Biochemist: Which surface of Hypoxic response protein 1 does this 69-residue minibinder cover?

The target sequence is MKVKDFMSKKIVSLDINSKLEEVARVMGERRIGSIVITEEGKPKGIITERDMVIKVIAKGLDYRNLKAKDIMSYPLITINKERSLEEAAEVMLTKGIRRLIVMDEKGEMVGIITTSDLARSLAKEENLLLRAIAMYYEEGY

The starting binder is QRSSRRFREELREEAREFEEILKRIKESEDDNEDDDNDENDDADRMFTRRIIVLIRMLKRLKRLFKELQ

Co-folded model of the target and the binder:
Amino acid sequence: MKVKDFMSKKIVSLDINSKLEEVARVMGERRIGSIVITEEGKPKGIITERDMVIKVIAKGLDYRNLKAKDIMSYPLITINKERSLEEAAEVMLTKGIRRLIVMDEKGEMVGIITTSDLARSLAKEENLLLRAIAMYYEEGY
Amino acid sequence: QRSSRRFREELREEAREFEEILKRIKESEDDNEDDDNDENDDADRMFTRRIIVLIRMLKRLKRLFKELQ
Repeated sequence: MKVKDFMSKKIVSLDINSKLEEVARVMGERRIGSIVITEEGKPKGIITERDMVIKVIAKGLDYRNLKAKDIMSYPLITINKERSLEEAAEVMLTKGIRRLIVMDEKGEMVGIITTSDLARSLAKEENLLLRAIAMYYEEGY
Repeated sequence: QRSSRRFREELREEAREFEEILKRIKESEDDNEDDDNDENDDADRMFTRRIIVLIRMLKRLKRLFKELQ
């Protein structure tokens, strides 16, 4: 089971100089919990809904004075698309994060994988395996 | 040269454990992605550890099933 087989290929990004208002608006309009922040088209950081709460609202900062670069988490924590789901989960656990940016061999961003993606994918794999096991036993081996 | 009955029992037991852990993940996994709740940091780590356990159990189940064939 490889990261590329379970990752989301829909990546929403905004420029590093975008106003934080726009970041929040895009999160709400697209119903997404994270946005990749780019500089000259290259991924540099990420902003999550939790970042908005912790880094802005909880600190009493005026979001209208902030840009994406002021809040983003950097450097990006990434994984190659050819790595296993176990490797992805280990990175998430070790770093205390719930999502990874997926890169190809050329260093291009190709997706995002989350703990929720892993959980849903394991549920699908379980159904297939358990049905195969049940059918095998029913044939009277 | 293990008995086929014992091997089948191990496979069933592992599959039941897998399903039980997965049920607990589904009960704690909620609706919308990317919910990083501060009050549940320990729960988030437990969620991720359960995912790792499930991945390892799935590998074992696949290996055991292949040996049956």

Structural biologist: A mostly helical face of the target, running from Leu85 to Leu93 and from Thr115 to Tyr137, with some neighbouring strand and loop residues. Every structure and verdict here comes from computation, with no affinity measured.

Biochemist: In which direction does the binder mutation R12F push predicted binding?

Structural biologist: Upward, making it the running best. The start has no reliable pose, while this design does. Phe12, in the binder's first helix, makes no consistent target contact, so contacts don't explain the gain.

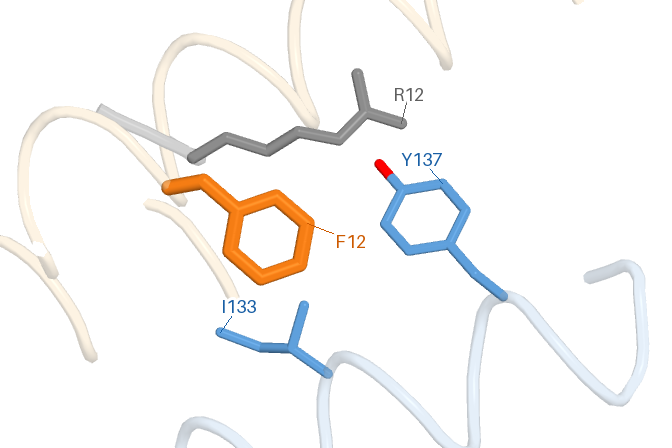
R12F near Ile133 and Tyr137, with the old side chain gray, the new one orange and target residues blue. Throughout, dashed lines are the polar contacts of just the one model drawn; some don't hold up in repeat predictions, and the text doesn't count them.

Biochemist: Does R49Q+L61I make the modelled binder less effective?

Structural biologist: Yes, less effective. In the binder's second helix, Gln49 rests on target Leu93 as arginine did. Leu61 grazed target Glu126 and Leu129, whereas Ile61 meets Leu128, and the pose shifts. Either mutation could be responsible.

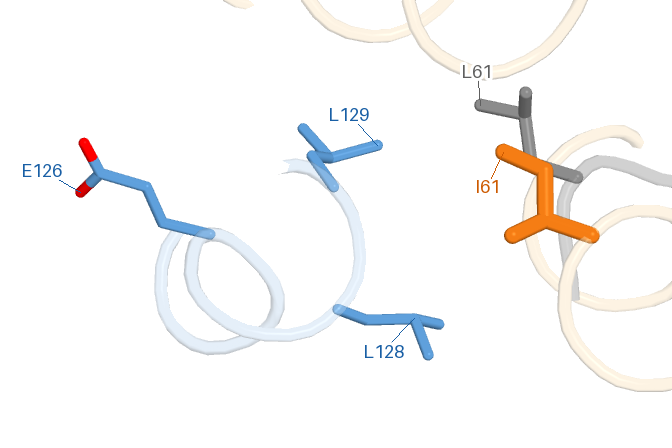
L61I with target Glu126, Leu128 and Leu129.

Biochemist: How does T48L compare with the running best in predicted affinity?

Structural biologist: It falls short. The second-helix leucine keeps threonine's contacts with target Ala89, Met92 and Leu93 and adds Thr115. But binder Phe47 loses target Arg98 and binder Ile52 loses Leu93, so the extra bulk may displace its neighbours.

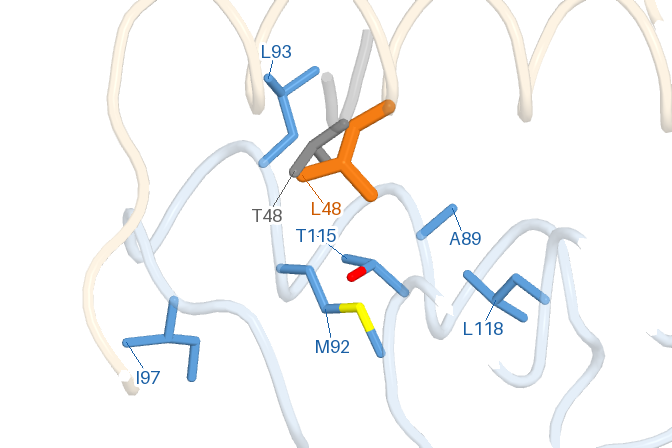
T48L among target Ala89, Met92, Leu93 and Thr115.

Biochemist: Where does E19K stand against the running best?

Structural biologist: Behind it in predicted binding. Binder Glu19, in the first helix, lies near the like-charged target Glu126. Lysine removes that repulsion but settles against target Leu130 with no salt bridge, while binder Arg8 loses its backbone hydrogen bond to target Tyr137. Reversing the charge is apparently not enough.

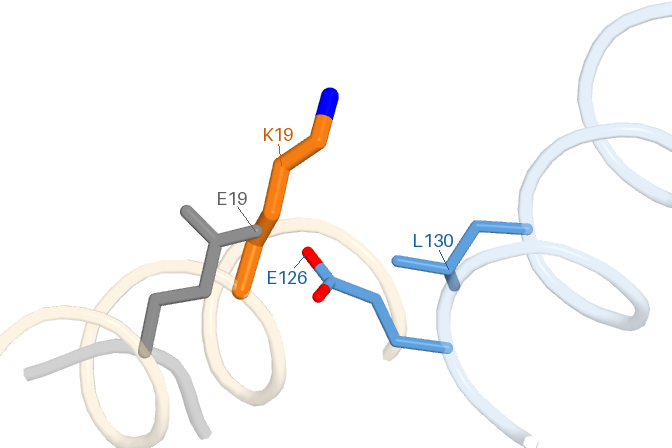
E19K with target Glu126 and Leu130.

Biochemist: Which way does I51V+I52K move predicted binding?

Structural biologist: Sharply downward, leaving no dependable pose. In the second helix, Ile51 lay against target Leu118 and Ala119, and Ile52 against Ala89, Glu90 and Leu93. Shrinking one and charging the other probably disrupts a hydrophobic core, though their shares are unknown.

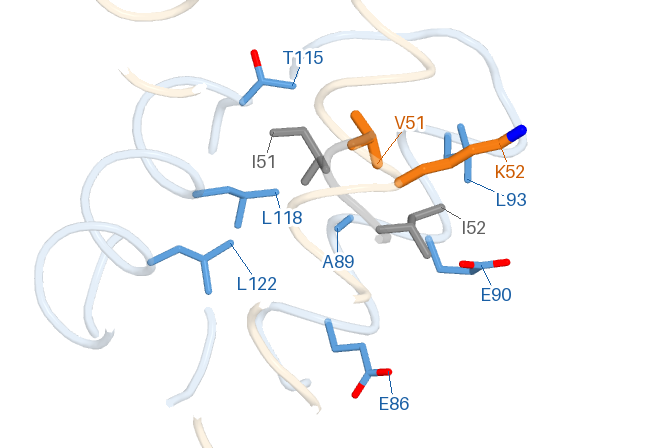
I51V+I52K near target Ala89, Glu90, Leu93 and Leu118.

Biochemist: Is R8F+F47Y expected to make the binder less effective?

Structural biologist: Yes, far less, and the pose becomes uncertain. Binder Arg8 had packing and a backbone hydrogen bond with target Tyr137; binder Phe47 sat on target Arg98, Thr115 and Ser116. Losing arginine's polar character or adding a hydroxyl at 47 could each matter.

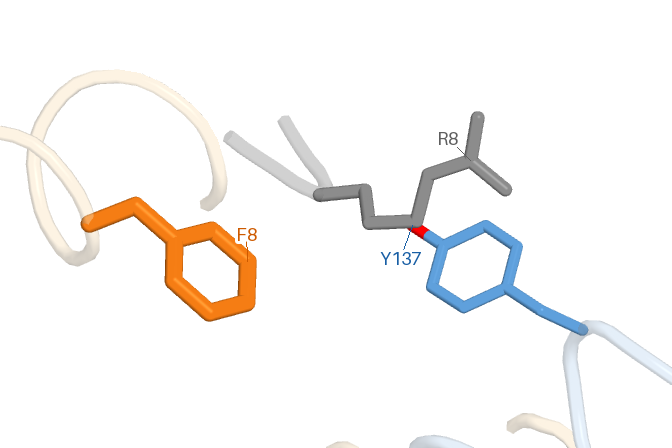
R8F, laid onto the earlier design's pose, beside target Tyr137.

Biochemist: How does K59Y compare in computed affinity?

Structural biologist: It falls far short, with no convincing placement. Lys59, in the second helix, touched target Met1 and formed a salt bridge with Glu86. Tyrosine cannot supply that charge, which suggests the pairing helps position the helix.

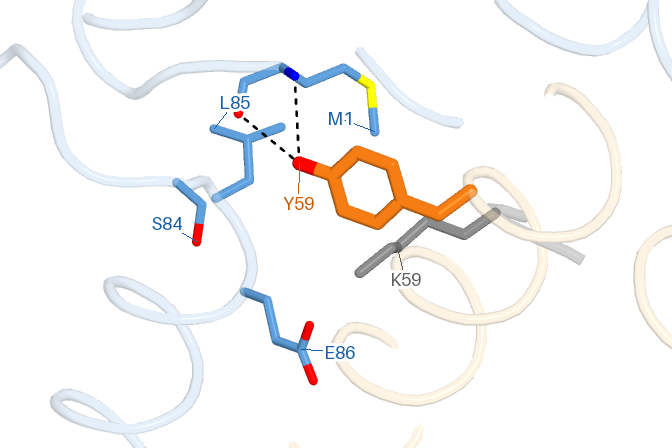
K59Y near target Met1, Leu85 and Glu86.

Biochemist: Where does F65L stand in predicted binding?

Structural biologist: Behind the running best. Late in the second helix, Phe65 spans target Leu129, Ala132, Ile133 and Tyr136. Leucine keeps only Ala132, and the pose moves. This broad hydrophobic patch seems to need the larger ring.

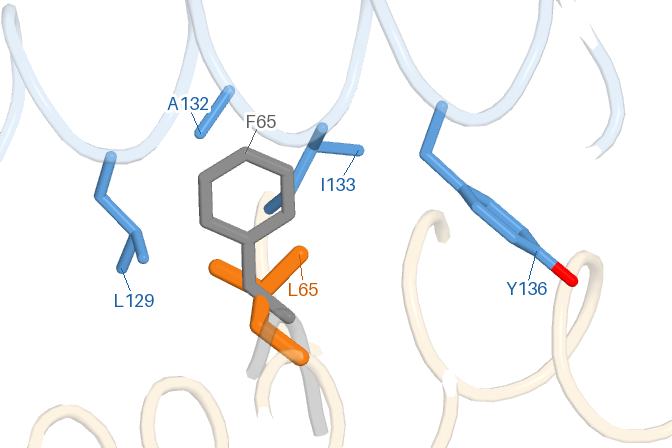
F65L with target Leu129, Ala132, Ile133 and Tyr136.

Biochemist: In which direction does E19H push modelled binding?

Structural biologist: Upward, so it joins R12F in the running best. Histidine replaces the repulsion with a hydrogen bond and packing against target Glu126, neither of which lysine made, and that plausibly explains the difference. Binder Phe12 now also reaches target Ile133 and Tyr137.

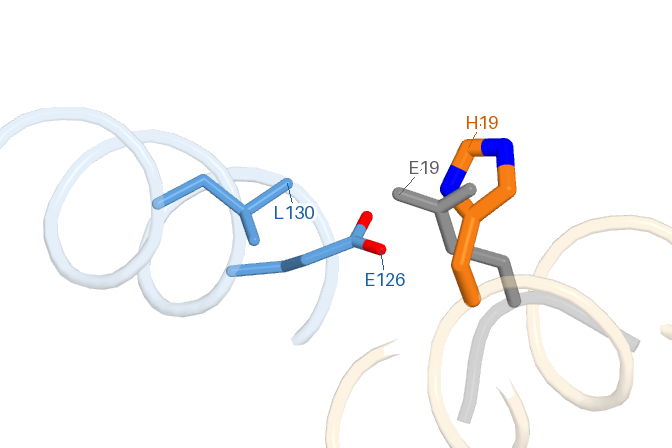
E19H with target Glu126 and Leu130.

Biochemist: Does I55H weaken predicted binding?

Structural biologist: Yes, it does. In the second helix, histidine touches target Leu85, Glu86 and Leu122, just as isoleucine did. However, binder Ile51 loses target Ala119 and binder Arg56 stops packing against target Glu86. A polar ring probably fits poorly between those leucines.

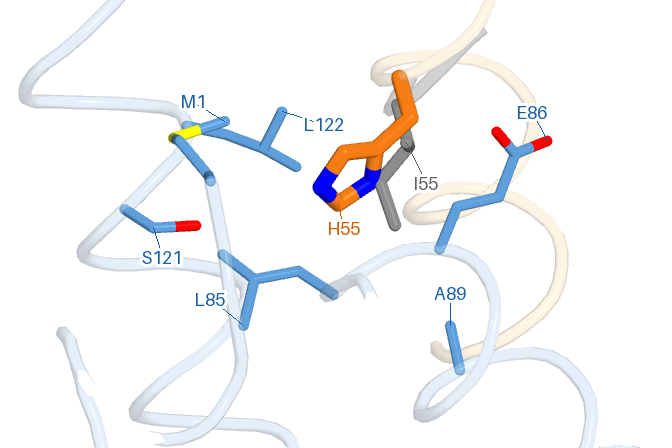
I55H among target Leu85, Glu86 and Leu122.

Biochemist: How does E39N compare with the running best?

Structural biologist: It matches it closely in predicted affinity and is not kept. Glu39, in the binder's loop, only brushes target Arg50, while asparagine hydrogen-bonds to it. A bond from a presumably flexible loop may be worth little.

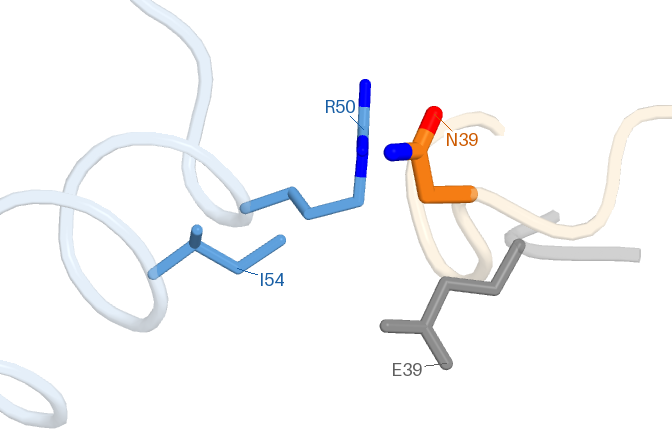
E39N with target Arg50 and Ile54.

Biochemist: Where does F18M+L61A stand in computed binding?

Structural biologist: Far behind. Phe18, in the first helix, covers target Leu122 and Glu126, but methionine keeps only Glu126. Binder Leu61 rested on target Leu129, which alanine scarcely reaches. Both remove hydrophobic contact, so the cost may be shared.

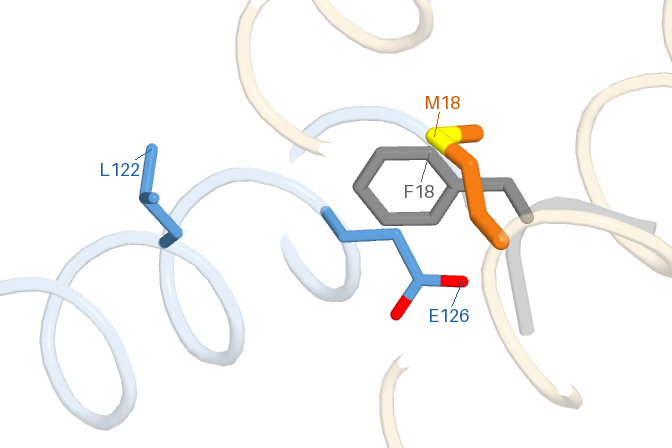
F18M with target Leu122 and Glu126.

Biochemist: Which way does E29L+I55H push predicted binding?

Structural biologist: Steeply downward. Binder Glu29, in the first helix, hydrogen-bonds to target Ser116; leucine merely skims Ser116 and Ala119. Binder His55 again keeps isoleucine's partners while its neighbours lose contacts. The drop exceeds that of I55H alone, suggesting the hydrogen bond matters.

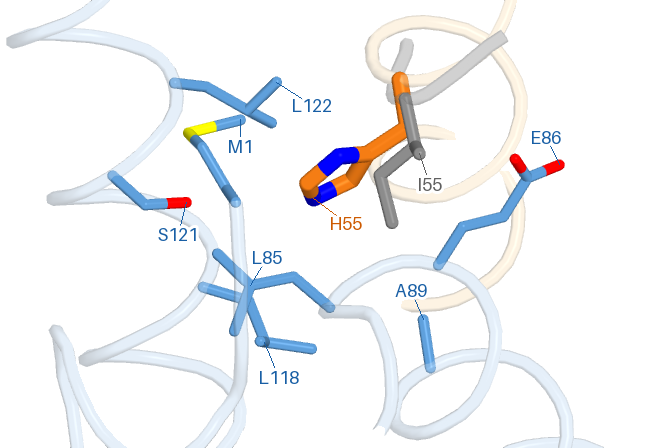
I55H near target Leu85, Glu86, Leu118 and Leu122.

Biochemist: Does L61F render the modelled binder less effective?

Structural biologist: Yes, much less. The ring retains target Leu129 and adds Ile133, but binder Phe65 loses Leu129, and binder Leu68 loses its backbone hydrogen bond to target Tyr136. It may crowd the end of the helix. With smaller and branched replacements also in poorer designs, leucine's particular shape seems to suit this spot.

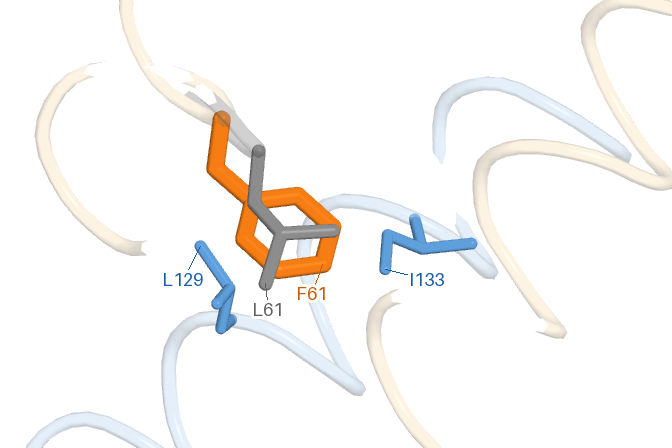
L61F with target Leu129 and Ile133.

Biochemist: How does R8D+I25V compare in predicted affinity?

Structural biologist: It outperforms the running best, and both first-helix mutations are carried forward. Binder Arg8 by now only leans on target Tyr137; aspartate keeps that contact and adds a hydrogen bond. Binder Val25 grazes target Ala119 as isoleucine did, and binder Leu68 gains packing on target Tyr136 and Tyr137. The visible change is around the tyrosines, but neither mutation is isolated.

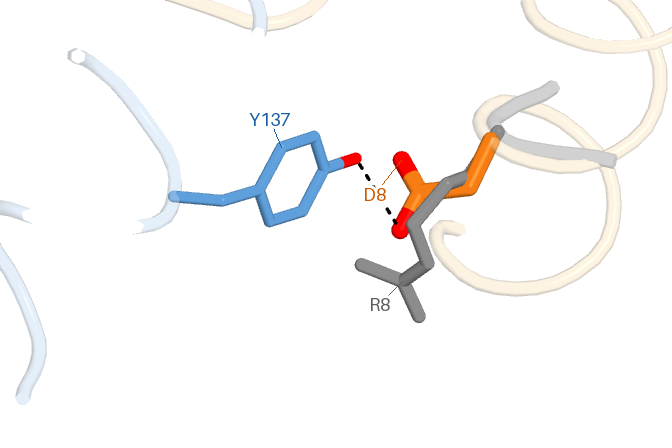
R8D beside target Tyr137.

Biochemist: Where does N32F+T48L stand against the running best?

Structural biologist: Level in predicted binding, so neither is kept. In the binder's loop, Asn32 hardly meets target Arg50 and Arg98, whereas phenylalanine lies against Arg98. Binder Leu48 adds target Met92 and Thr115 to threonine's Leu93 contact, but binder Ile52 again loses Leu93. Gains and losses may cancel.

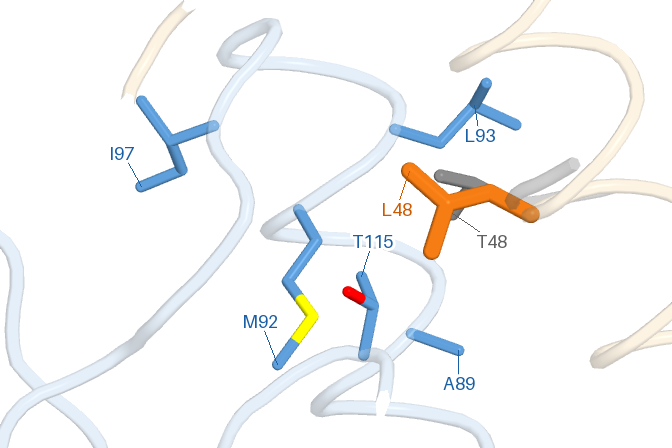
T48L among target Met92, Leu93 and Thr115.

Biochemist: In which direction does D44L+L61T push computed binding?

Structural biologist: Far downward, with a shifted pose. Asp44, early in the second helix, forms a salt bridge with target Arg98; leucine touches Ile97 and Arg98 without that pairing. Binder position 61 trades target Leu129 for Ala132. Either loss could unseat the helix.

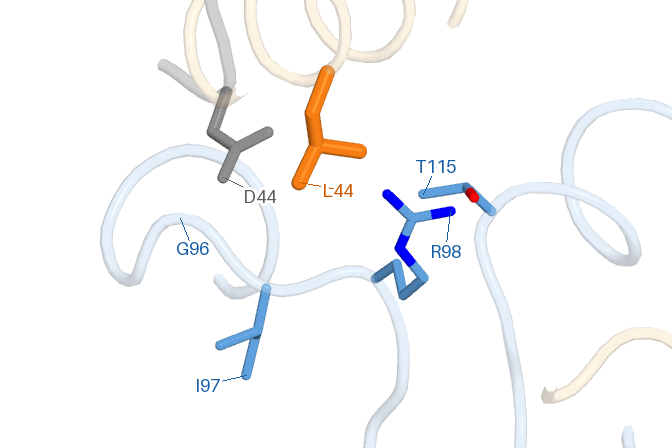
D44L with target Ile97 and Arg98.

Biochemist: Is F18L predicted to make the binder less effective?

Structural biologist: Yes. Like methionine, leucine keeps target Glu126 but loses Leu122, and binder His19 stops packing against Glu126. Phenylalanine's ring seems necessary to span both target residues.

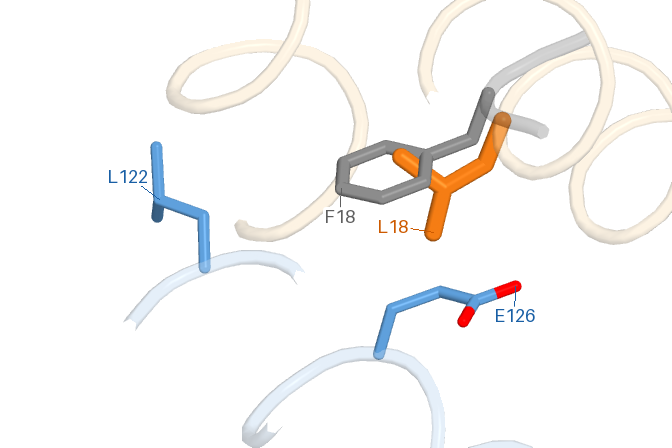
F18L with target Leu122 and Glu126.

Biochemist: Which design is best overall?

Structural biologist: R8D+R12F+E19H+I25V, which has a confidently modelled interface and is predicted to bind far better than the start.

Its sequence is QRSSRRFDEELFEEAREFHEILKRVKESEDDNEDDDNDENDDADRMFTRRIIVLIRMLKRLKRLFKELQ

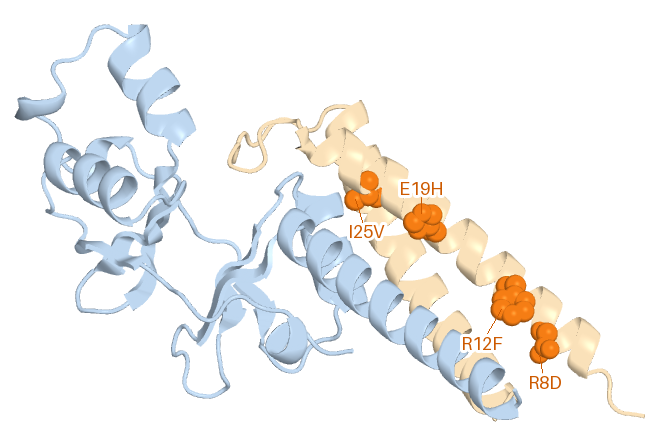
The final complex, with the target pale blue, the binder pale orange and side chains that differ from the start as orange spheres.

Biochemist: What does this target want from a binder?

Structural biologist: The predictions favor a hydrophobic core, with binder Ile51, Ile52 and Ile55 over target Leu85, Ala89, Leu93, Leu118 and Leu122. They favor phenylalanine at binder positions 12, 18 and 65, and leucine at 61, along the target helix from Leu122 to Tyr137.

Around that core they favor matched polar partners: binder His19 with target Glu126, binder Lys59 with target Glu86 and, less certainly, binder Asp8, Glu29 and Asp44 with target Tyr137, Ser116 and Arg98, respectively.

They argue against polar residues in the core, smaller side chains at binder positions 18 and 65, extra bulk at 61, and giving up salt bridges. Added loop contacts bring no evident gain, and a new contact seems to help little when it costs the neighbours theirs.